# Nanobody interface with a Nostocales DUF433 domain-containing protein

Target, a DUF433 domain-containing protein from Nostocales: MDWQQYIHSDPKILLGKPTVKGTRLSVEFLLSLFAAGWTEQQVVKNYPTLTPEALRAVFAFTAECMREESFL

Starting nanobody (VHH): QVQLVESGGGLVQAGGSLRLSCAASGRTDSILMIGWFRQAPGKERDIVAAIMLFMEMTYYADSVKGRFTISRDNAKNTVYLQMNSLKPEDTAVYYCNALGFDVETNRLKLSWGQGTQVTVSS

This is the structural model for those sequences.
């Protein structure tokens, strides 16, 4: 999966935190929803600008960057 | 705290198989993802595979797709890496890590295991 199509860091958006393109939803925020017990269905229902593909990109990005905590 | 213990490494001939285990203990109910990384001599740790524990979502590095499978046993708080069709270039120390949510700090946190050696001889 090519997460670079979906995830970017823009200094003008959340101080450059990794976010889903076209949104102000950070990777860290989305992961925190799953930590709180949210399902994929609940996330997509509450944030309809997210696609299942974008969520899979969040996980792929996280997996590739999980080497260090600083990516959050 | 989460503690991670890898096991299942060893010496194997090229073309063979090994199954690695990553056993988690401590505050395991907060773990979101478990990943497998590997480090060959003189190289950085590189992602091998990862699994999201509350969803059926997996990630594989291109170099291992079709040969390695990550899975979990919810009852044992254990994640497995099944490694098939092993090649000498798979030789490395394999580490698991866990990304979890720390409710005390309201932050995501990584924990690392100690590593297990995998050696694939030709």
């Amino acid at each position: 999966m090519d997460w670079q199509q979906y995830i970017h860091s823009d200094p003008k958006i959340l101080l450059g935190k990794p976010t889903v393109k076209g949104t102000r939803l950070s990777v860290e925020f989305l992961l925190s929803l799953f930590a709180a017990g949210w399902t994929e269905q609940q996330v997509v229902k509450n944030y309809p600008t997210l696609t299942p593909e974008a969520l899979r990109a969040v996980f792929a990005f996280t997996a590739e960057c999980m080497r260090e905590e600083s990516f959050l | 705290q989460v503690q991670l213990v890898e096991s299942g490494g060893g010496l194997v001939q090229a073309g063979g198989s090994l199954r690695l285990s990553c056993a988690a203990s401590g505050r395991t109910d907060s773990i979101l993802m478990i990943g497998w990384f590997r480090q060959a001599p003189g190289k950085e740790r590189d992602i091998v595979a990862a699994i999201m524990l509350f969803m059926e979502m997996t990630y594989y590095a291109d170099s291992v797709k079709g040969r390695f499978t990550i899975s979990r046993d919810n009852a044992k708080n254990t994640v497995y890496l099944q490694m098939n069709s092993l090649k000498p270039e798979d030789t490395a120390v394999y580490y698991c890590n866990a990304l979890g949510f720390d409710v005390e700090t309201n932050r995501l946190k990584l924990s690392w295991g100690q590593g297990t050696q995998v050696t694939v001889s030709s």

The site was largely helical. Target Leu31, Phe34 and Ala35 formed a hydrophobic patch that met residues from all three binder CDRs. The target helix carrying Phe59, Thr62, Ala63 and Met66 lay against the CDRs and framework, and target Arg67 formed a salt bridge and a backbone hydrogen bond with the framework. Residues are numbered sequentially along each chain, not by an antibody scheme.

All structures were computed, and each effect described here reflects how a predicted interface scored, not a measurement. Each variant was made from and compared with the working design, meaning the best design up to that point.

## CDR3 at target Glu69 and Leu31

The mutation p.Leu110Ile was predicted to be neutral. In CDR3, Leu110 had rested against target Met66, Glu68 and Glu69, with a backbone hydrogen bond to Glu69. Isoleucine kept all of this except the Glu68 contact, while binder Phe101 reached target Ser32. The two isomers appeared to serve about equally, and the starting sequence remained the working design.

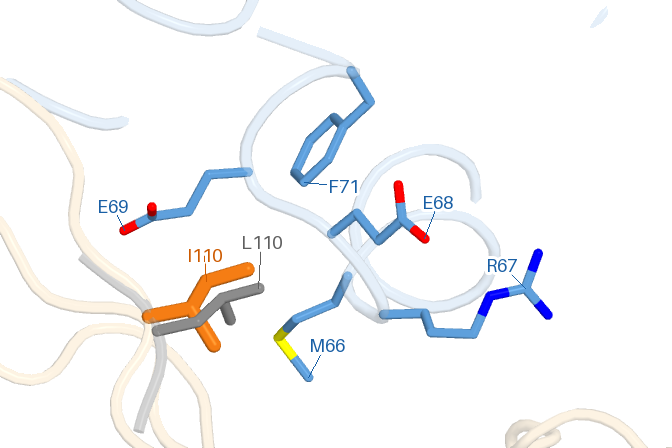
The p.Leu110Ile site near target Met66, Glu68 and Glu69, with the old side chain in gray, the new one in orange and target residues in blue. These views use one predicted model apiece and draw its polar contacts as dashes; the discussion ignores those that don't recur across predictions.

With p.Leu108Phe, the modelled interaction got stronger. Leucine at this CDR3 position had touched target Glu28, Leu31 and Leu72, and phenylalanine added Ser32. The broader ring probably covered this surface more fully, although binder Leu99 lost its contact with target Met66. The mutation was carried forward.

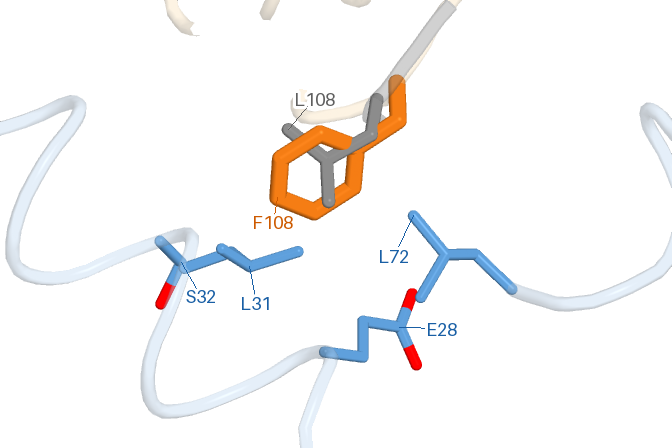
The p.Leu108Phe site with target Glu28, Leu31, Ser32 and Leu72.

## CDR1 and CDR2 at target Phe59 and Phe34

The p.Met52Tyr variant was far inferior by the score and was dropped. Methionine in CDR2 had bridged target Phe34 and Phe59. Tyrosine stayed against Phe59 and hydrogen-bonded to its backbone but lost Phe34, and binder Met57 came away from target Arg56. A flexible nonpolar chain seemed to fit the two aromatic rings much better than a rigid phenol, even one that added a hydrogen bond.

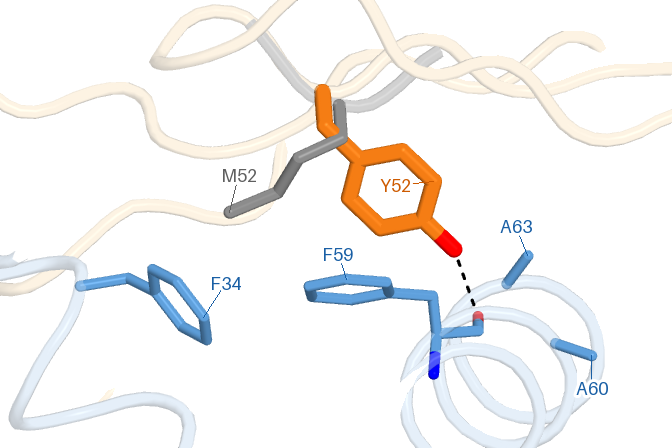
The p.Met52Tyr site with target Phe34, Phe59, Ala60 and Ala63.

In CDR1, p.Met33Ile was predicted to be beneficial and joined the working design. Met33 had by then been contacting target Phe59, Thr62, Ala63 and Met66. Isoleucine gave up Ala63, but binder Ala50 gained target Phe59 and binder Leu99 recovered target Met66. The compact, branched side chain may have let its neighbours settle closer to the helix.

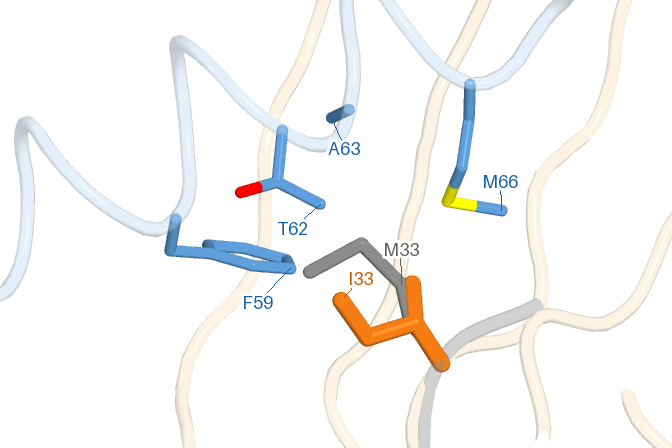
The p.Met33Ile site with target Phe59, Thr62, Ala63 and Met66.

The adjacent p.Ile34Val left the modelled interaction essentially unchanged and was not kept. Binder Ile34 had no consistent contact with the target, and valine only grazed target Met66, so removing one carbon probably mattered little to the interface.

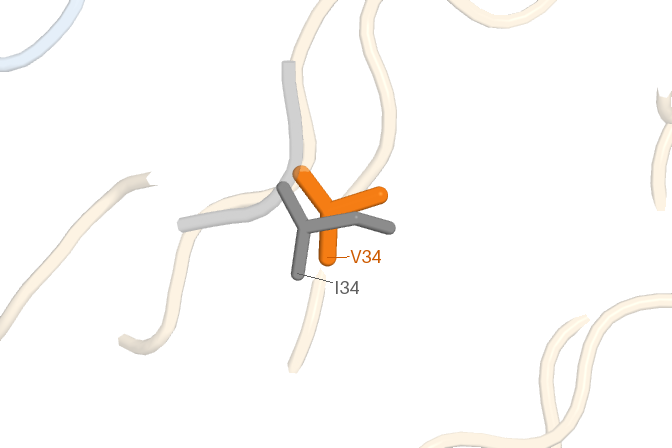
The p.Ile34Val site, with no target residue near enough to be drawn.

After p.Ile33Tyr, the modelled interaction became much weaker. Tyrosine retained target Thr62 and Met66 but lost Phe59. Binder Ala50 and Tyr59 also lost that target ring, although binder Met55 picked it up. The bulky side chain likely disrupted the close packing along the helix, and Ile33 was retained.

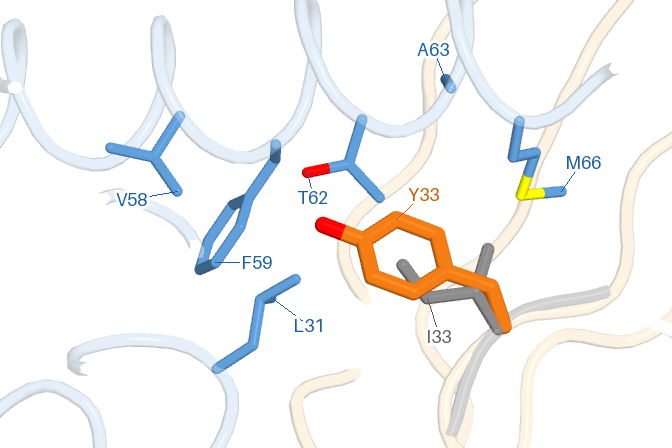
The p.Ile33Tyr site with target residues including Phe59, Thr62 and Met66.

The CDR2 variant p.Met57Leu scored about level with the working design and was set aside. Either hydrophobic side chain lay against target Phe59. Binder Leu32 lost its contacts with target Leu31 and Phe34, at no evident cost.

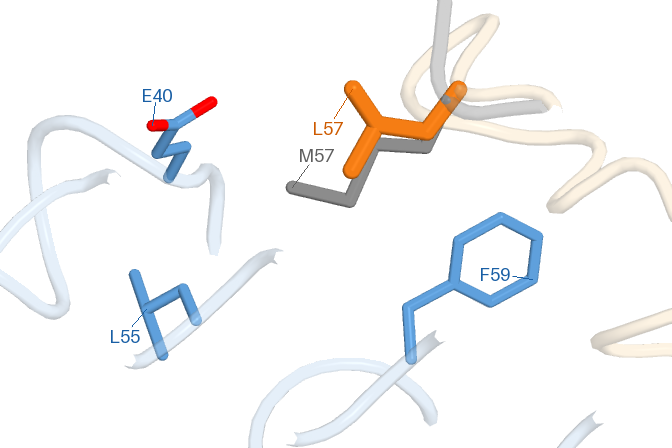
The p.Met57Leu site with target Glu40, Leu55 and Phe59.

For p.Leu32Thr in CDR1, the prediction was also neutral. Leucine had packed against target Leu31 and Phe34, whereas the smaller, more polar threonine only brushed Leu31 and Ala35. Binder Phe54 and Phe108 gained contact with target Ala35, and binder Arg107 formed a salt bridge with target Glu28. These gains may have offset the loss, or the leucine may have contributed little. Leu32 stayed.

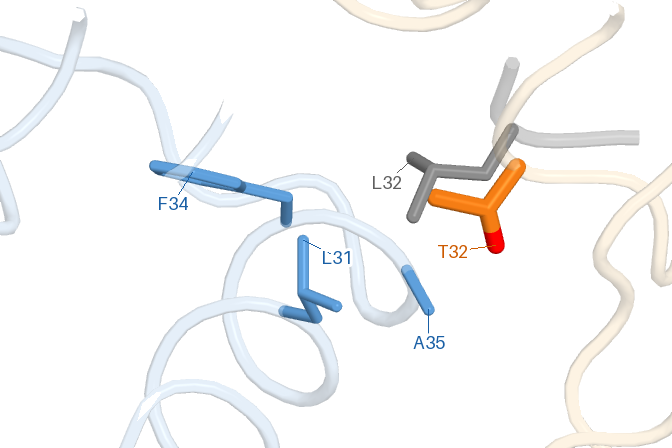
The p.Leu32Thr site with target Leu31, Phe34 and Ala35.

## CDR3 and CDR1 around target Met66 and Glu69

Shortening a CDR3 side chain with p.Leu110Val made no appreciable difference to the score. Valine kept target Glu69 but no longer reached Met66 or Glu68, and binder Leu32 lost target Phe34. The full reach of leucine thus seemed dispensable here, though the working design kept it.

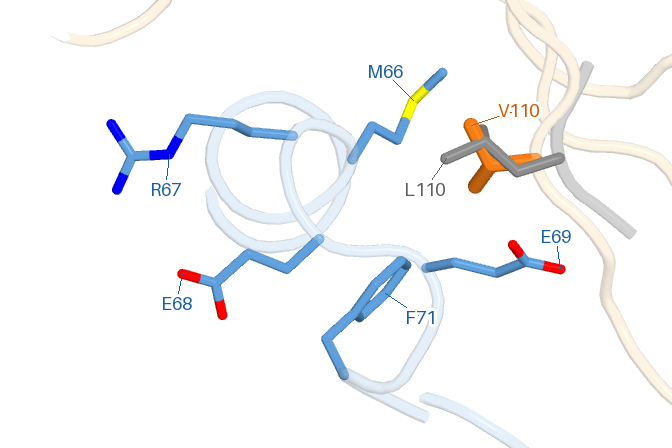
The p.Leu110Val site with target Met66, Arg67, Glu68, Glu69 and Phe71.

The neighbouring p.Lys109Thr was predicted to be neutral and was not adopted. Lysine and threonine each made only marginal contact with target Glu69, suggesting that the positive charge did little there. Elsewhere, binder Phe101 gained target Ser32, while binder Leu32 lost target Leu31 and Phe34.

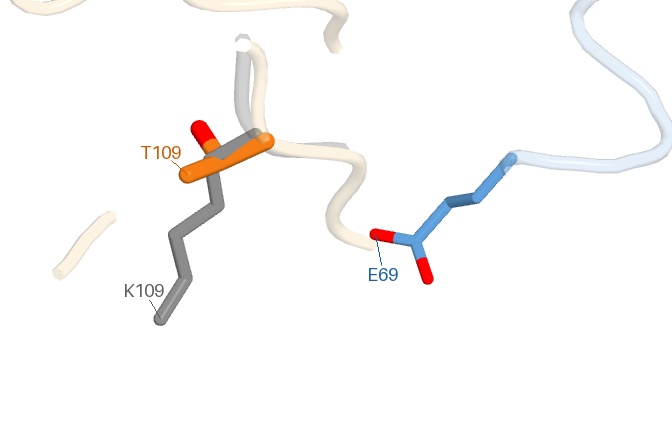
The p.Lys109Thr site with target Glu69.

The double variant p.Ile33Val + p.Leu110Arg was far inferior by the score and was discarded. Binder Ile33 had contacted target Phe59, Thr62 and Met66, and binder Leu110 had contacted Met66, Glu68 and Glu69. The variant could not be placed reliably on the target, so no new contacts explained the result. Valine may have underfilled its site, or arginine may have fitted poorly despite the nearby glutamates, but neither was tested alone.

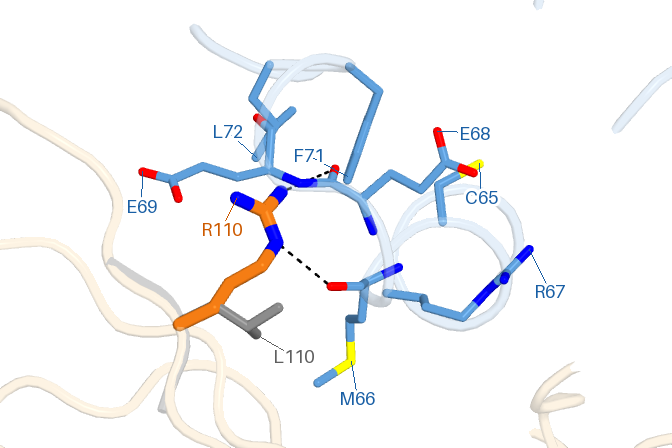
The p.Leu110Arg site with target residues including Met66, Arg67, Glu68 and Glu69.

When p.Leu110Ile was repeated, now alongside Ile33 and Phe108, the modelled interaction again held steady. Isoleucine preserved the packing against target Met66, Glu68 and Glu69 and showed a backbone hydrogen bond to Glu69. Leucine had made that bond in the starting design, so it was not specific to isoleucine. The working design did not change.

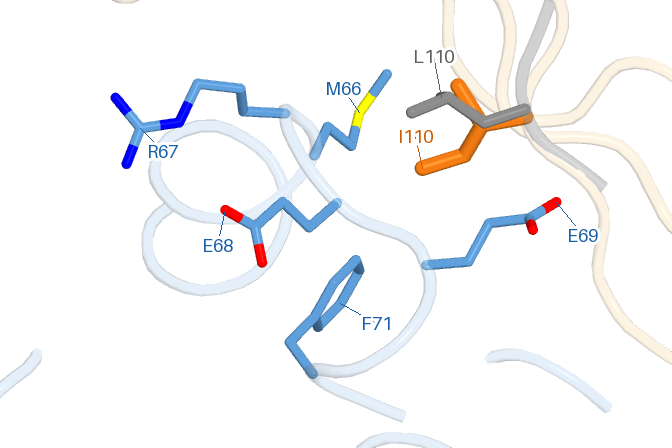
The p.Leu110Ile site with target Met66, Arg67, Glu68, Glu69 and Phe71.

Together, p.Gly35Asp + p.Phe101Met were predicted to be strongly deleterious, and neither was kept. Gly35 in CDR1 had been in light contact with target Met66, and Phe101 in CDR3 had rested on target Ala35. No dependable arrangement of the complex emerged for the variant. Placing a charged side chain near the nonpolar target Met66 was a plausible cause, but the two mutations were not separated.

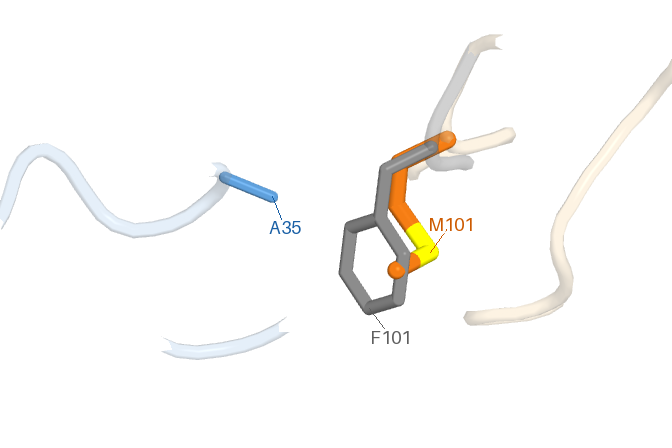
The p.Phe101Met site near target Ala35, with the variant superimposed on the earlier design's pose.

## CDR1 across the helical face

The variant p.Leu32Phe + p.Ile33Leu was inferior by the score and was not carried forward. Phe32 kept target Leu31 and Phe34 and added Ala35, while Leu33 touched the same target residues as isoleucine. Binder Phe54 gained target Gly37, binder Met55 exchanged target Glu40 for Thr39, and binder Leu99 lost target Met66. These shifts did not clearly explain the decline, which could have come from either mutation.

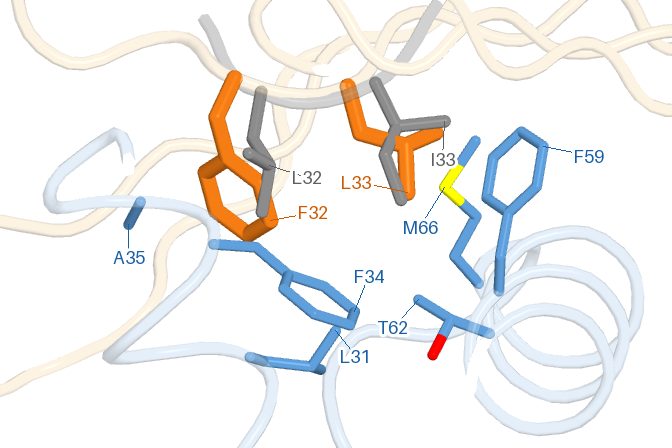
The p.Leu32Phe + p.Ile33Leu sites with target Leu31, Phe34, Ala35, Phe59, Thr62 and Met66.

The mutation p.Ile33Gly made the modelled interaction much weaker and was dropped. Lacking a side chain, glycine lost target Phe59 and Thr62 and scarcely reached Met66. Binder Met52 traded target Phe34 for Thr62, binder Ala50 lost target Phe59, and binder Leu32 lost target Leu31. Taken with the tyrosine result, this suggested a space that needed filling without crowding.

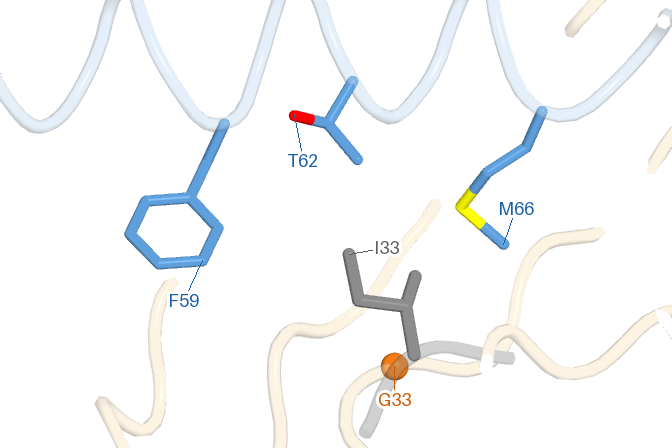
The p.Ile33Gly site with target Phe59, Thr62 and Met66.

## CDR3 and CDR2 at the rim

In CDR3, p.Glu104Val was predicted to have no real effect and was not retained. Neither glutamate nor valine made lasting contact with the target, which probably explained why removing the charge went unnoticed.

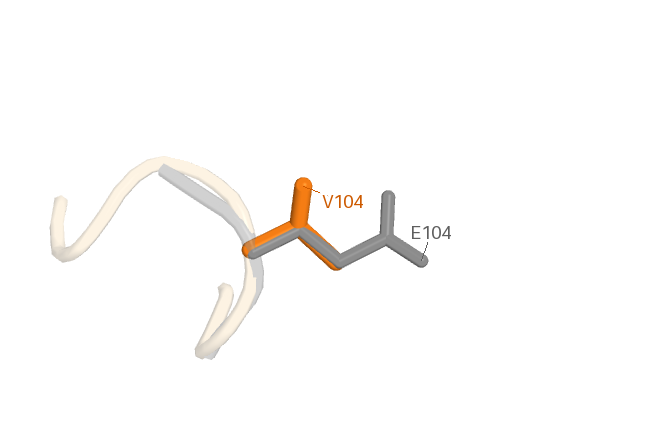
The p.Glu104Val site, with no target residue near enough to be drawn.

The CDR2 pair p.Phe54Thr + p.Met55Leu was superior by the score, and both mutations entered the working design. Phe54 had made no stable target contact, whereas threonine lightly touched target Phe34. Leu55 kept the contact that methionine had with Phe34 but shed the one with target Glu40. Removing an unengaged aromatic ring or fitting a more compact side chain against Phe34 might have helped, but the contacts did not show why, and neither mutation was isolated.

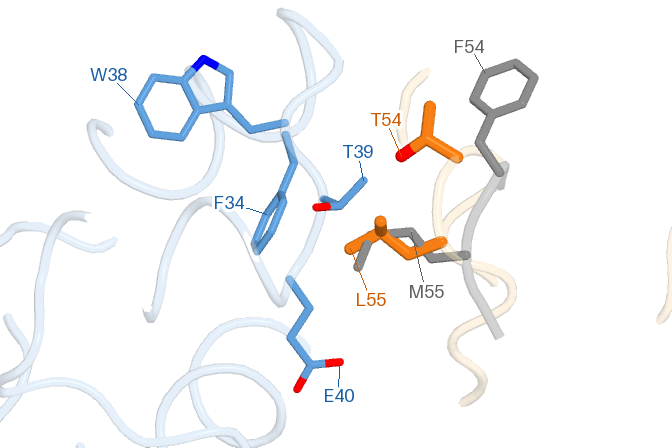
The p.Phe54Thr + p.Met55Leu sites with target Phe34, Trp38, Thr39 and Glu40.

With p.Phe101Leu in CDR3, the score stayed about the same. Phenylalanine had covered target Ser32 and Ala35, while leucine reached only Ala35. A smaller hydrophobic residue appeared sufficient but offered no advantage, so Phe101 remained.

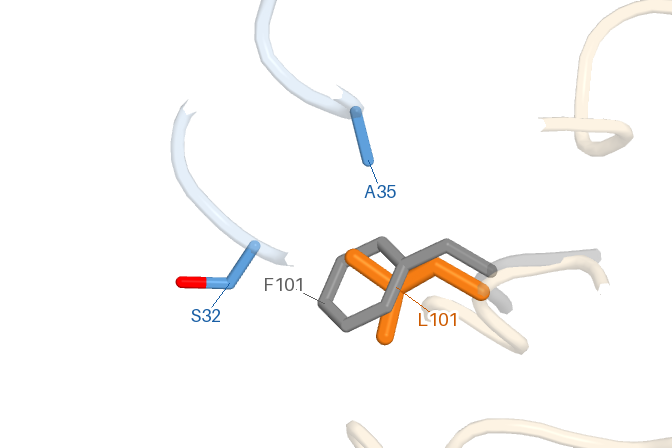
The p.Phe101Leu site with target Ser32 and Ala35.

## The whole interface

The best design overall carried p.Met33Ile + p.Phe54Thr + p.Met55Leu + p.Leu108Phe. It was far superior to the starting nanobody by the score, and its interface was predicted with confidence.

Final nanobody: QVQLVESGGGLVQAGGSLRLSCAASGRTDSILIIGWFRQAPGKERDIVAAIMLTLEMTYYADSVKGRFTISRDNAKNTVYLQMNSLKPEDTAVYYCNALGFDVETNRFKLSWGQGTQVTVSS

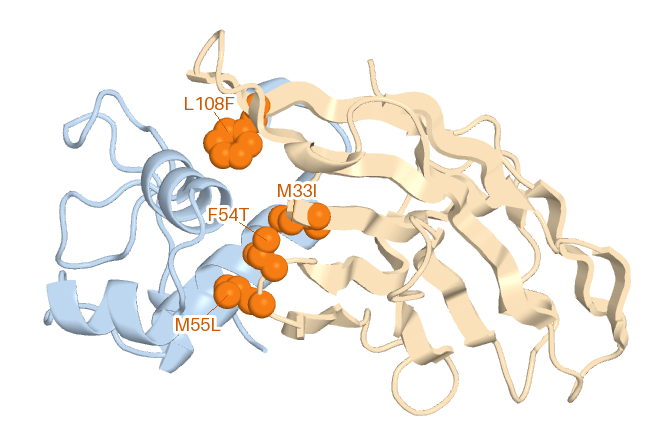
The final complex, with the target in pale blue, the binder in pale orange and side chains that differ from the start as orange spheres.

The predictions favored closely fitted hydrophobic packing around target Phe34, Phe59 and Met66. On the binder, this meant isoleucine at position 33, flexible methionine at 52 spanning the two target rings, and the pairing of Thr54 with Leu55 beside Phe34. An aromatic ring at binder position 108 was preferred for covering target Leu31, Ser32 and Leu72.

The final model also had polar contacts from binder Tyr59 to target Glu64, binder Asn97 to the backbone of target Met66, and binder Glu44 and Arg45 to target Arg67, although no variant tested their importance. Binder position 110 accepted leucine, isoleucine or valine, and positions 32, 34, 57, 101, 104 and 109 tolerated the single mutations tried.

The predictions argued most clearly against tyrosine at binder position 33 or 52 and glycine at 33. Charged residues at 35 or 110, near target Met66, also warranted caution, though that evidence came only from double variants.